# Mutating an antibody Fv against bacteriohemerythrin

Our target is bacteriohemerythrin: MQWTEEQYGTTVPKFDEEHKNLFRFVNQLHRSIVESKDRSIVKHNLDALVSYVVEHFRSEEEMMQSKGFEGYEAHKRSHDKFVETCANLQEQFAAGQDNITLETMQYIKNWLDSHIPNTDRQYGPFLAGG

Our starting Fv, with each chain numbered sequentially: VH: EVKLHQSGAELVNPGASVKISCKAPGYTFTEYVMEWVKQRPGHGLEWIGEIDTENGDTNYNEKFKDKATFTADTSSNTAYMQLSSLTSDDSAVYYCAKDVFQYWGQGTTVTVSS VL: DIELTQSPSSMYASLGERVTITCKASQDVYKFINWFQQKPGKSPKTLIYHSSNLADGVPSRFSGSGSGQDYSLIISSLEFEDMGIYYCLQMFYLPLTFGGGTKLELK

Predicted complex (target, then binder):
């Protein structure tokens, strides 16, 4: 994934930078799969992505809630579902029961491509105030 | 055993530019990210930024965004960092590193003359 | 930017001694801490990645631990070849940031 202001800009610089770092973790995981890296390297990259997703979503949710953004509950519900999906992938991979595939990576990329421009951008005018 | 080979030492005038190269083995160059690090004499380490060597995406430390420019050439398995508008503060050893900093180049000393 | 504070900035220790070097982050970095050793005139060498994982070819006397903001590098029994400067690096937030270093010298 490649971050551009046209496609992903939220008008909130803090979250734009957090989204760039999120893409960095997505790309690292994707590369480790394409290049058939050792399972320990894939696990490290998956753990990095999931940890960052959780912290990034917490950062957004805290600001949305503190500012009284009306879309908070729906936004948090979307975040929680994605975190659950990532946690399930992490658990199955650690147990040796499943592999992270290119199809898995496309699902993660598609979710972010839908969520950031269509959902996160909604908070921009409200949270940029200040 | 991965070896990153950097270009040789540079002695340059203030205001000039320098381009440092970092060559990786072909089988590890496809490991997407090359990191760049600055070390001044008697100082610690500073992250300059990184380049994805396959697609060209970059992340720069804001402190260096107007100083450093990264490029990569997959046909030669070489990453480059250009430093522009050099001042005495740019005199340092510069390292490339790869694979979550597991492999480091030997360093390139840049000396900006007074 | 995440600030990493290493302690001590320098120390002397005897052969066979247990050495502990600490790295405190200005906020939680979720165990994304690497540790490096740098000897005079040489490139840094990775010792520990992701807080506690020993890098390939590094002696088992090196270990790392920590979580949250507080991380440590431990040398269980100091050897002559362990002299040098030790750095921590956080890799969770951009920009990536290094600690100021800890110089380790033999008595």
């Amino acid at each position: 994934m490649q971050w551009t202001e046209e496609q992903y800009g939220t008008t909130v610089p803090k979250f734009d930078e957090e989204h760039k770092n999120l893409f960095r973790f997505v790309n690292q995981l994707h590369r480790s799969i394409v290049e058939s890296k050792d399972r320990s390297i894939v696990k490290h990259n998956l753990d990095a992505l999931v940890s960052y997703v959780v912290e990034h979503f917490r950062s957004e949710e805290e600001m949305m809630q503190s500012k009284g953004f009306e879309g908070y509950e729906a936004h948090k519900r979307s975040h929680d579902k994605f975190v659950e999906t990532c946690a399930n992938l992490q658990e199955q991979f650690a147990a040796g029961q499943d592999n992270i595939t290119l199809e898995t990576m496309q699902y993660i990329k598609n979710w972010l491509d839908s969520h950031i421009p269509n959902t996160d951008r909604q908070y921009g005018p409200f949270l940029a105030g200040g | 055993e991965v070896k990153l080979h950097q270009s040789g030492a540079e002695l340059v005038n203030p205001g000039a530019s320098v381009k440092i190269s970092c060559k990786a083995p072909g089988y590890t160059f496809t490991e997407y990210v090359m990191e760049w690090v600055k070390q001044r004499p008697g100082h610690g380490l500073e992250w300059i930024g990184e380049i994805d060597t396959e697609n060209g995406d970059t992340n720069y430390n804001e402190k260096f965004k107007d100083k450093a420019t990264f490029t990569a050439d997959t046909s030669s398995n070489t990453a480059y960092m250009q430093l522009s508008s050099l001042t005495s503060d740019d005199s340092a050893v510069y390292y490339c590193a790869k694979d979550v900093f597991q492999y480091w180049g030997q360093g390139t000393t840049v000396t900006v003359s007074s | 930017d995440i600030e990493l504070t290493q302690s001590p900035s320098s120390m002397y220790a005897s052969l066979g001694e247990r050495v502990t070097i600490t790295c405190k982050a200005s906020q939680d970095v979720y165990k994304f801490i690497n540790w490096f050793q740098q000897k005079p005139g040489k490139s840094p060498k990775t010792l520990i990645y992701h807080s506690s994982n020993l890098a390939d070819g590094v002696p088992s006397r090196f270990s790392g631990s920590g979580s949250g903001q507080d991380y440590s590098l431990i040398i269980s029994s100091l050897e002559f070849e362990d002299m040098g400067i030790y750095y921590c690096l956080q890799m969770f937030y951009l920009p990536l940031t290094f600690g100021g270093g800890t110089k380790l010298e033999l008595k």

Every structure and effect on binding here comes from computational prediction, not measurement.

## 1. Heavy Thr30Ile and light Tyr93Gln

We begin with heavy Thr30Ile and light Tyr93Gln, which rank far worse than the start. Heavy Thr30 has no lasting target contact, and light Tyr93 only grazes the target's Asn21 and Tyr52. The mutant cannot be placed reliably on the target, which such sparse contacts do not explain.

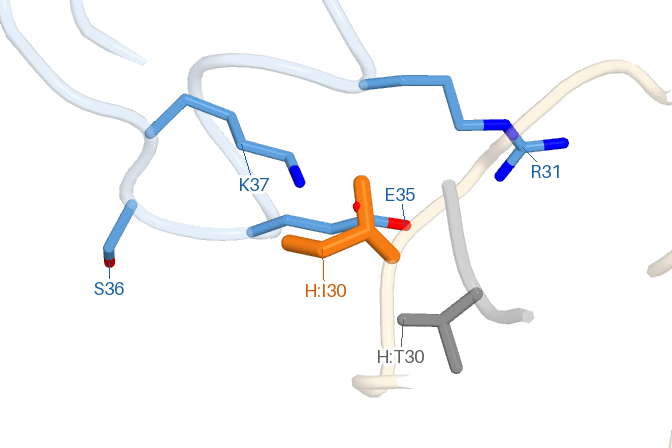
Heavy Thr30Ile, overlaid on the earlier pose near target Arg31 and Glu35, with the old side chain gray, the new one orange and the target blue. Throughout, dashed lines are the polar contacts of just the one model drawn; the description keeps to bonds found in a majority of the models.

## 2. Light Leu94His

Light Leu94His is predicted to impair binding severely. This CDR-L3 leucine rests against the target's Asn21 and Arg24, and histidine leaves no convincing pose. A polar ring probably fits poorly where a nonpolar chain lay.

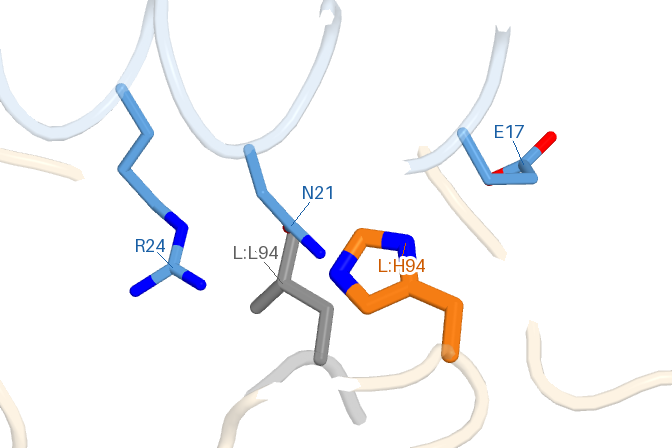
Light Leu94His beside target Asn21 and Arg24.

## 3. Light Phe92His

Light Phe92His is far inferior by the score. Phe92, also in CDR-L3, lies against target Ser51, Tyr52 and Glu55, while its backbone hydrogen-bonds to Asn21. With histidine the pose becomes uncertain, suggesting that a smaller, polar ring cannot cover this helical surface.

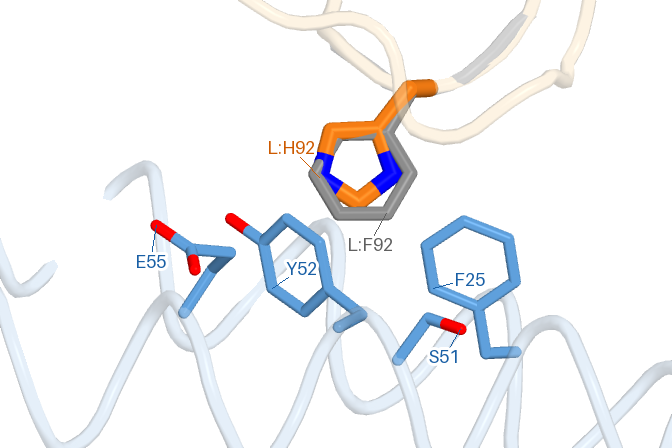
Light Phe92His, overlaid on the earlier pose near target Ser51, Tyr52 and Glu55.

## 4. Light Phe92Leu

What about leucine there? Light Phe92Leu also ranks far worse, with no dependable pose. Hydrophobicity alone seems insufficient without the broad, flat ring.

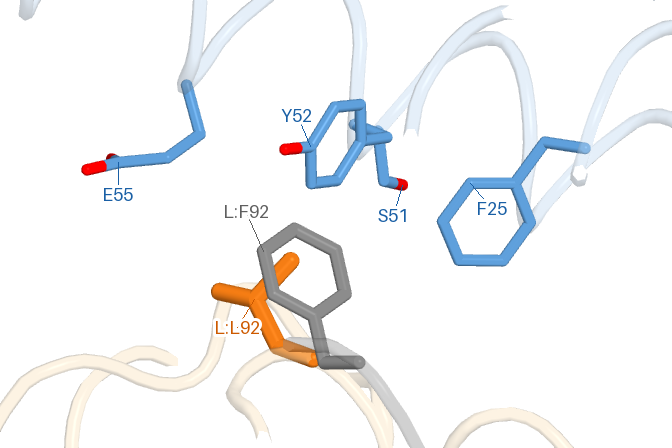
Light Phe92Leu beside target Phe25, Ser51 and Tyr52.

## 5. Light Leu96Tyr

With light Leu96Tyr, predicted binding diminishes sharply. Leu96 just brushes the target's Arg24, and the tyrosine mutant finds no clear placement. Perhaps there is too little room for the ring.

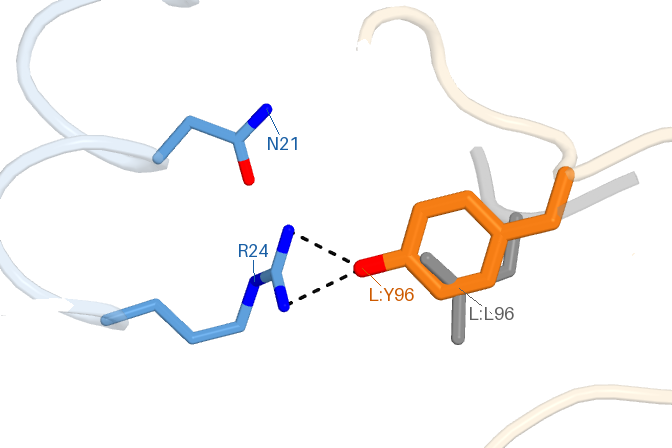
Light Leu96Tyr near target Asn21 and Arg24.

## 6. Heavy Thr30Ile and Tyr32Phe

Heavy Thr30Ile with heavy Tyr32Phe ranks worse, so the start remains the running best. In CDR-H1, Ile30 still makes no lasting contact, and Phe32 leans on target Arg31 as tyrosine did. The light chain gains contacts with the target's Phe25, Ile41 and Arg24, while its Phe92 loses Glu55. None of this clearly explains the decline.

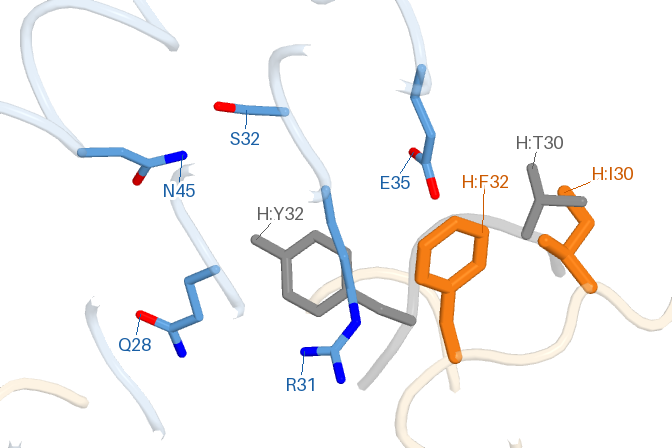
Heavy Thr30Ile and Tyr32Phe near target Arg31 and Glu35.

## 7. Light Phe92Gln

Light Phe92Gln is predicted to impair binding greatly, and leaves the pose unresolved. Like histidine and leucine, glutamine lacks the large nonpolar face that the patch around target Tyr52 appears to need.

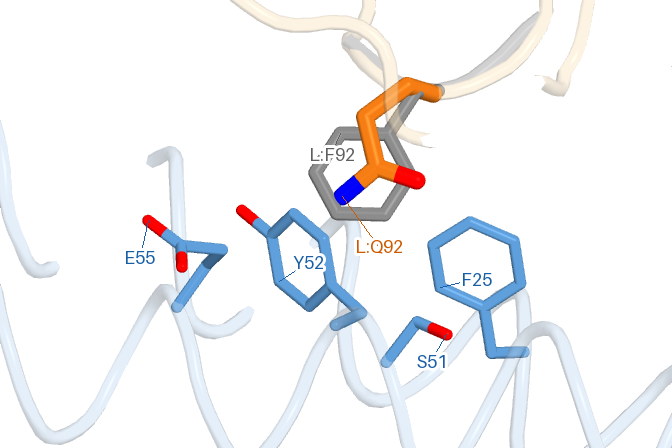
Light Phe92Gln, overlaid on the earlier pose near target Phe25 and Tyr52.

## 8. Heavy Glu31Lys and Asp57Phe

Heavy Glu31Lys with heavy Asp57Phe ranks better and becomes the running best. Heavy Glu31 sat near the target's Glu35, negative beside negative. Lysine removes that pairing, and its backbone hydrogen-bonds to target Arg31.

In CDR-H2, Asp57 touched only target Gln2, whereas phenylalanine spreads across Gln2, Trp3, Lys20 and Phe23, a patch with aromatic rings of its own. Light Phe92 loses touch with Glu55. Both mutations make chemical sense, but we cannot divide the credit.

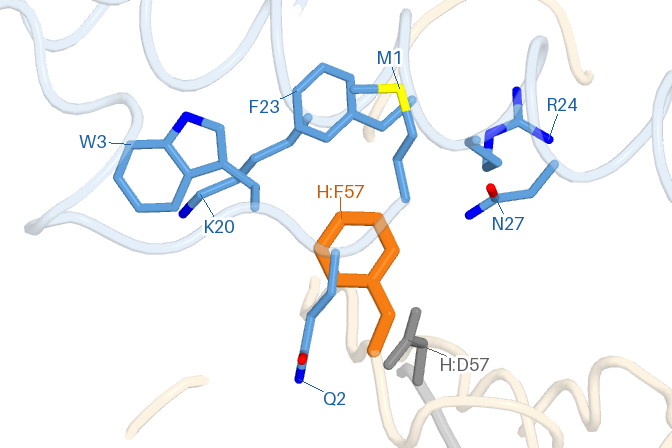
Heavy Asp57Phe with target Gln2, Trp3, Lys20 and Phe23.

## 9. Heavy Phe57Ile

On this new background, heavy Phe57Ile is far inferior by the score. Isoleucine keeps only target Gln2, giving up Trp3, Lys20 and Phe23. The ring's reach seems to matter, so we keep phenylalanine.

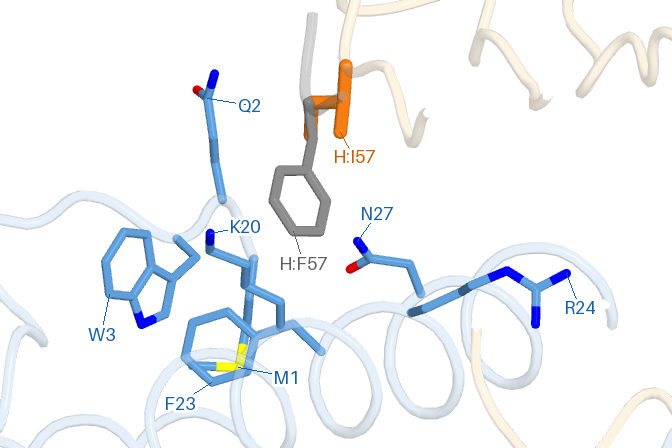
Heavy Phe57Ile near target Gln2, Trp3 and Phe23.

## 10. Heavy Glu50Val and light Tyr30Lys

Heavy Glu50Val plus light Tyr30Lys ranks far below the running best. Heavy Glu50 now only skims target Arg24, though they formed a salt bridge at the start. Light Tyr30, in CDR-L1, covers target Ser51 and Glu55 and hydrogen-bonds to the latter. Lysine could in principle pair with that glutamate, yet no reliable pose emerges. Either mutation could be responsible.

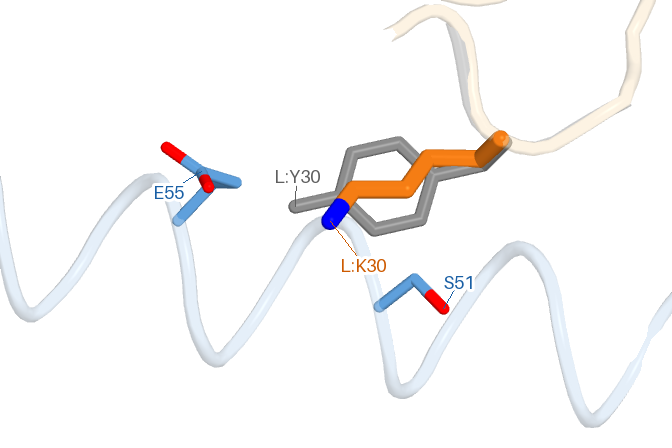
Light Tyr30Lys, overlaid on the earlier pose beside target Ser51 and Glu55.

## 11. Light Phe32Trp and Leu96Glu

Light Phe32Trp with light Leu96Glu is predicted to boost binding greatly, and we carry both forward. In CDR-L1, Phe32 contacted target His44 and Ala48. Tryptophan keeps those, extends to Phe25 and Gln28, and hydrogen-bonds to His44, as its larger ring and NH group allow. Glu96 turns a glancing contact with target Arg24 into a salt bridge. This mutant alone cannot tell us which matters.

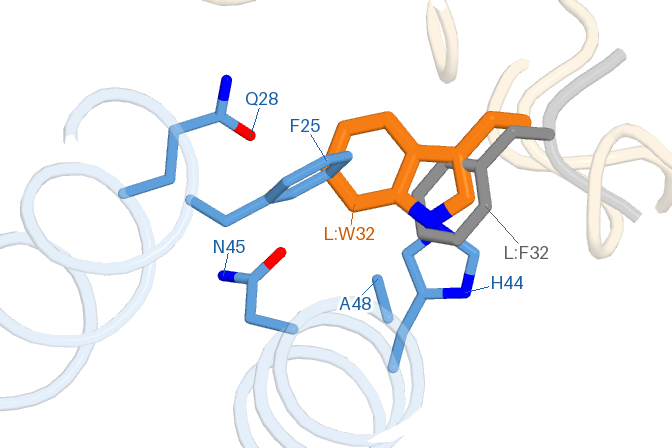
Light Phe32Trp among target Phe25, Gln28, His44 and Ala48.

## 12. Light Tyr93Ala

Light Tyr93Ala ranks far worse. In the running best, this CDR-L3 tyrosine sits against target Tyr52 and hydrogen-bonds to Glu55. Alanine has neither ring nor hydroxyl, which plausibly explains why the pose becomes uncertain.

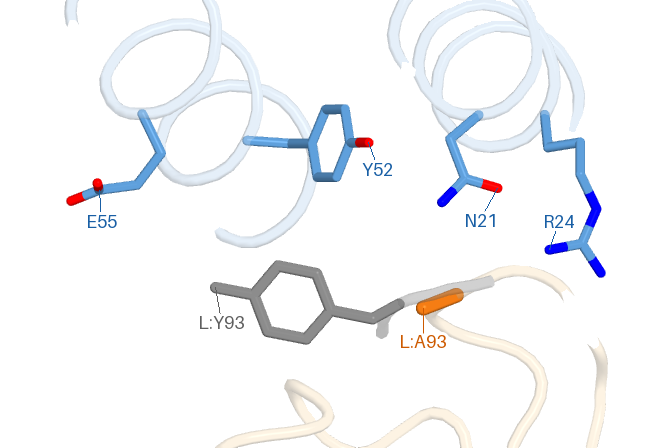
Light Tyr93Ala near target Tyr52 and Glu55.

## 13. Light Glu96Leu

Light Glu96Leu, restoring the original residue, is superior by the score and becomes the running best. The salt bridge to target Arg24 disappears, and leucine hardly meets it. Meanwhile heavy Glu50 gains packing against Arg24, and heavy Asn55 against Gln2.

Perhaps a further acid here costs more in lost hydration than it repays. This also isolates light Trp32, the only remaining difference from mutant 8, as the source of the gain in mutant 11.

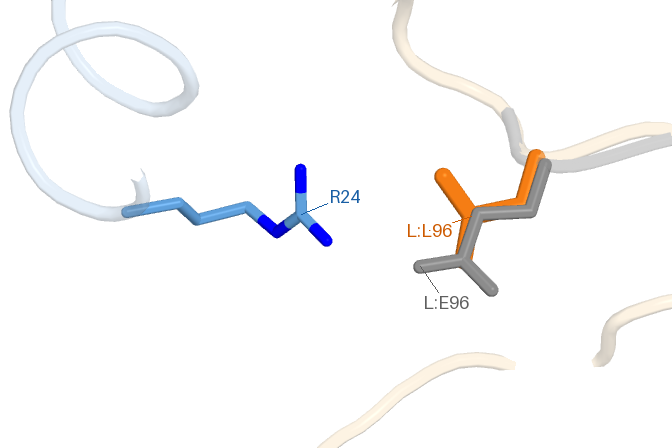
Light Glu96Leu beside target Arg24.

## 14. Heavy Asp52Asn

Heavy Asp52Asn is predicted to diminish binding sharply. This CDR-H2 aspartate forms a salt bridge with target Arg31, while asparagine, similar in shape but neutral, holds no lasting contact. Heavy Glu50 also loses its salt bridge and packing with Arg24, and heavy Phe29 loses target Glu35. The charge appears to anchor the whole neighborhood.

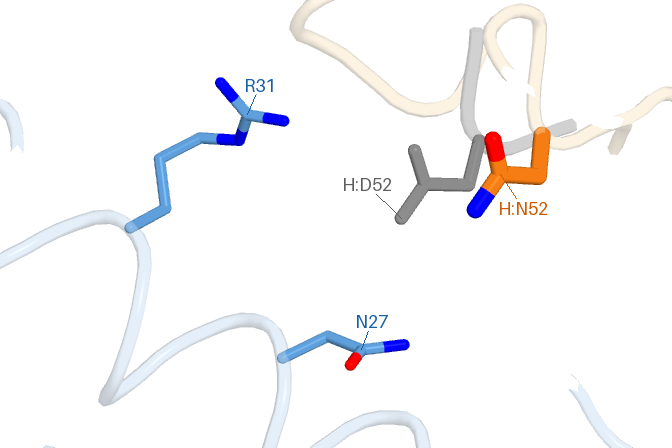
Heavy Asp52Asn near target Asn27 and Arg31.

## 15. Heavy Glu35Arg and light Leu94His

Heavy Glu35Arg with light Leu94His ranks far worse. Heavy Glu35 has no stable contact by now, but it originally paired with target Arg24, which arginine might repel. Light Leu94 still rests on Asn21 and Arg24. The mutant has no trustworthy pose, but histidine alone did that earlier, so we cannot single out the arginine.

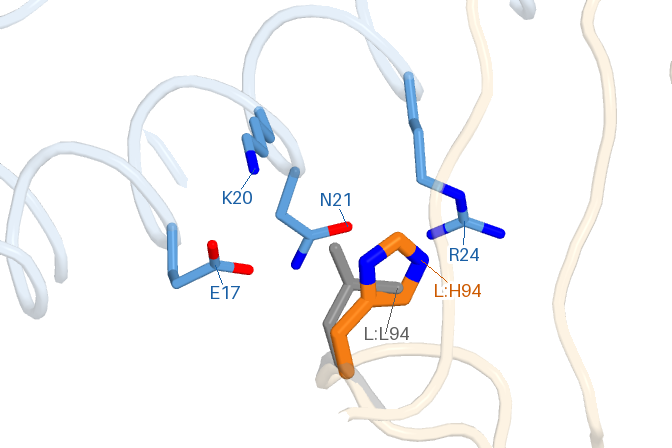
Light Leu94His, overlaid on the earlier pose near target Asn21 and Arg24.

## 16. Heavy Asp52His and light Leu96Asp

Heavy Asp52His with light Leu96Asp is far inferior by the score. His52 touches target Arg24 and Asn27 and hydrogen-bonds to Asn27 and Arg31, while Asp96 forms a salt bridge with Arg24. But the bridge from heavy 52 to Arg31 is gone. So are the hydrogen bonds from heavy Lys31 to Arg31 and light Trp32 to His44, and light Tyr30's packing on Glu55. The new contacts apparently cannot compensate, consistent with earlier results at both positions.

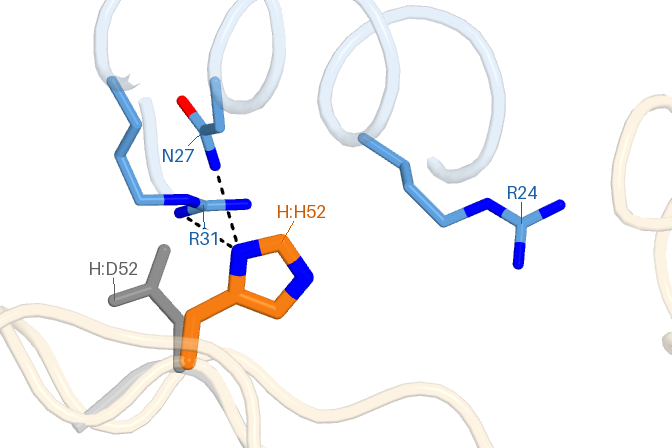
Heavy Asp52His with target Arg24, Asn27 and Arg31.

## 17. Heavy Phe57Lys and light Tyr30Asn

Heavy Phe57Lys with light Tyr30Asn is predicted to impair binding severely, and no credible pose remains. The pair removes one ring from the target's Trp3 and Phe23 patch and another from Ser51 and Glu55. Either loss might suffice.

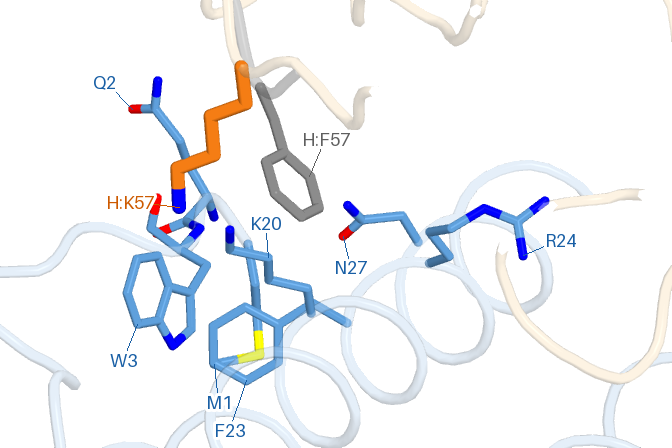
Heavy Phe57Lys, overlaid on the earlier pose near target Trp3, Lys20 and Phe23.

## What this target wants

The best design overall is mutant 13, carrying heavy Glu31Lys, heavy Asp57Phe and light Phe32Trp. It ranks far better than the start, and its interface is predicted with confidence.

Its sequence: VH: EVKLHQSGAELVNPGASVKISCKAPGYTFTKYVMEWVKQRPGHGLEWIGEIDTENGFTNYNEKFKDKATFTADTSSNTAYMQLSSLTSDDSAVYYCAKDVFQYWGQGTTVTVSS VL: DIELTQSPSSMYASLGERVTITCKASQDVYKWINWFQQKPGKSPKTLIYHSSNLADGVPSRFSGSGSGQDYSLIISSLEFEDMGIYYCLQMFYLPLTFGGGTKLELK

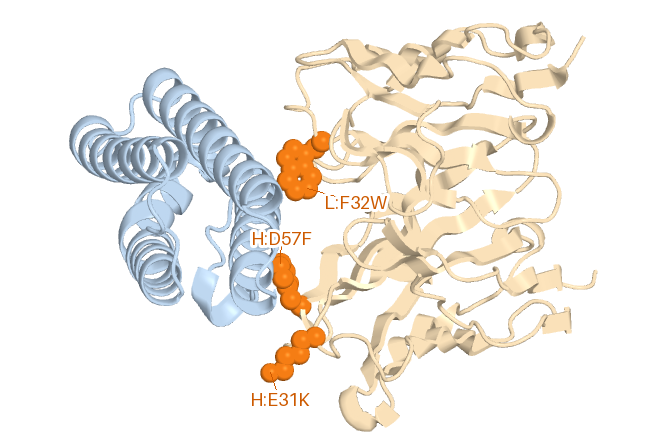
The final complex, with the target pale blue, the binder pale orange and side chains that differ from the start as orange spheres.

The predictions favor large aromatic side chains: heavy Phe57 against the target's Trp3 and Phe23, light Trp32 across Phe25 and His44, and light Phe92 and Tyr93 around Tyr52. Light Tyr30 and His50 add hydrogen bonds to Glu55 and His44 respectively, though neither was tested alone.

They also favor acids in CDR-H2 facing the target's arginines, with Glu50 at Arg24 and Asp52 and Glu54 at Arg31. The evidence is clearest for Asp52. Heavy Lys31 avoids a like charge near target Glu35, although its own contribution is unresolved. At light 94 and 96, leucine is preferred over everything tried.

By these predictions, we should avoid shrinking the contact rings, neutralizing heavy Asp52, placing rings at light 94 or 96, or adding an acid at light 96 merely because it can reach Arg24.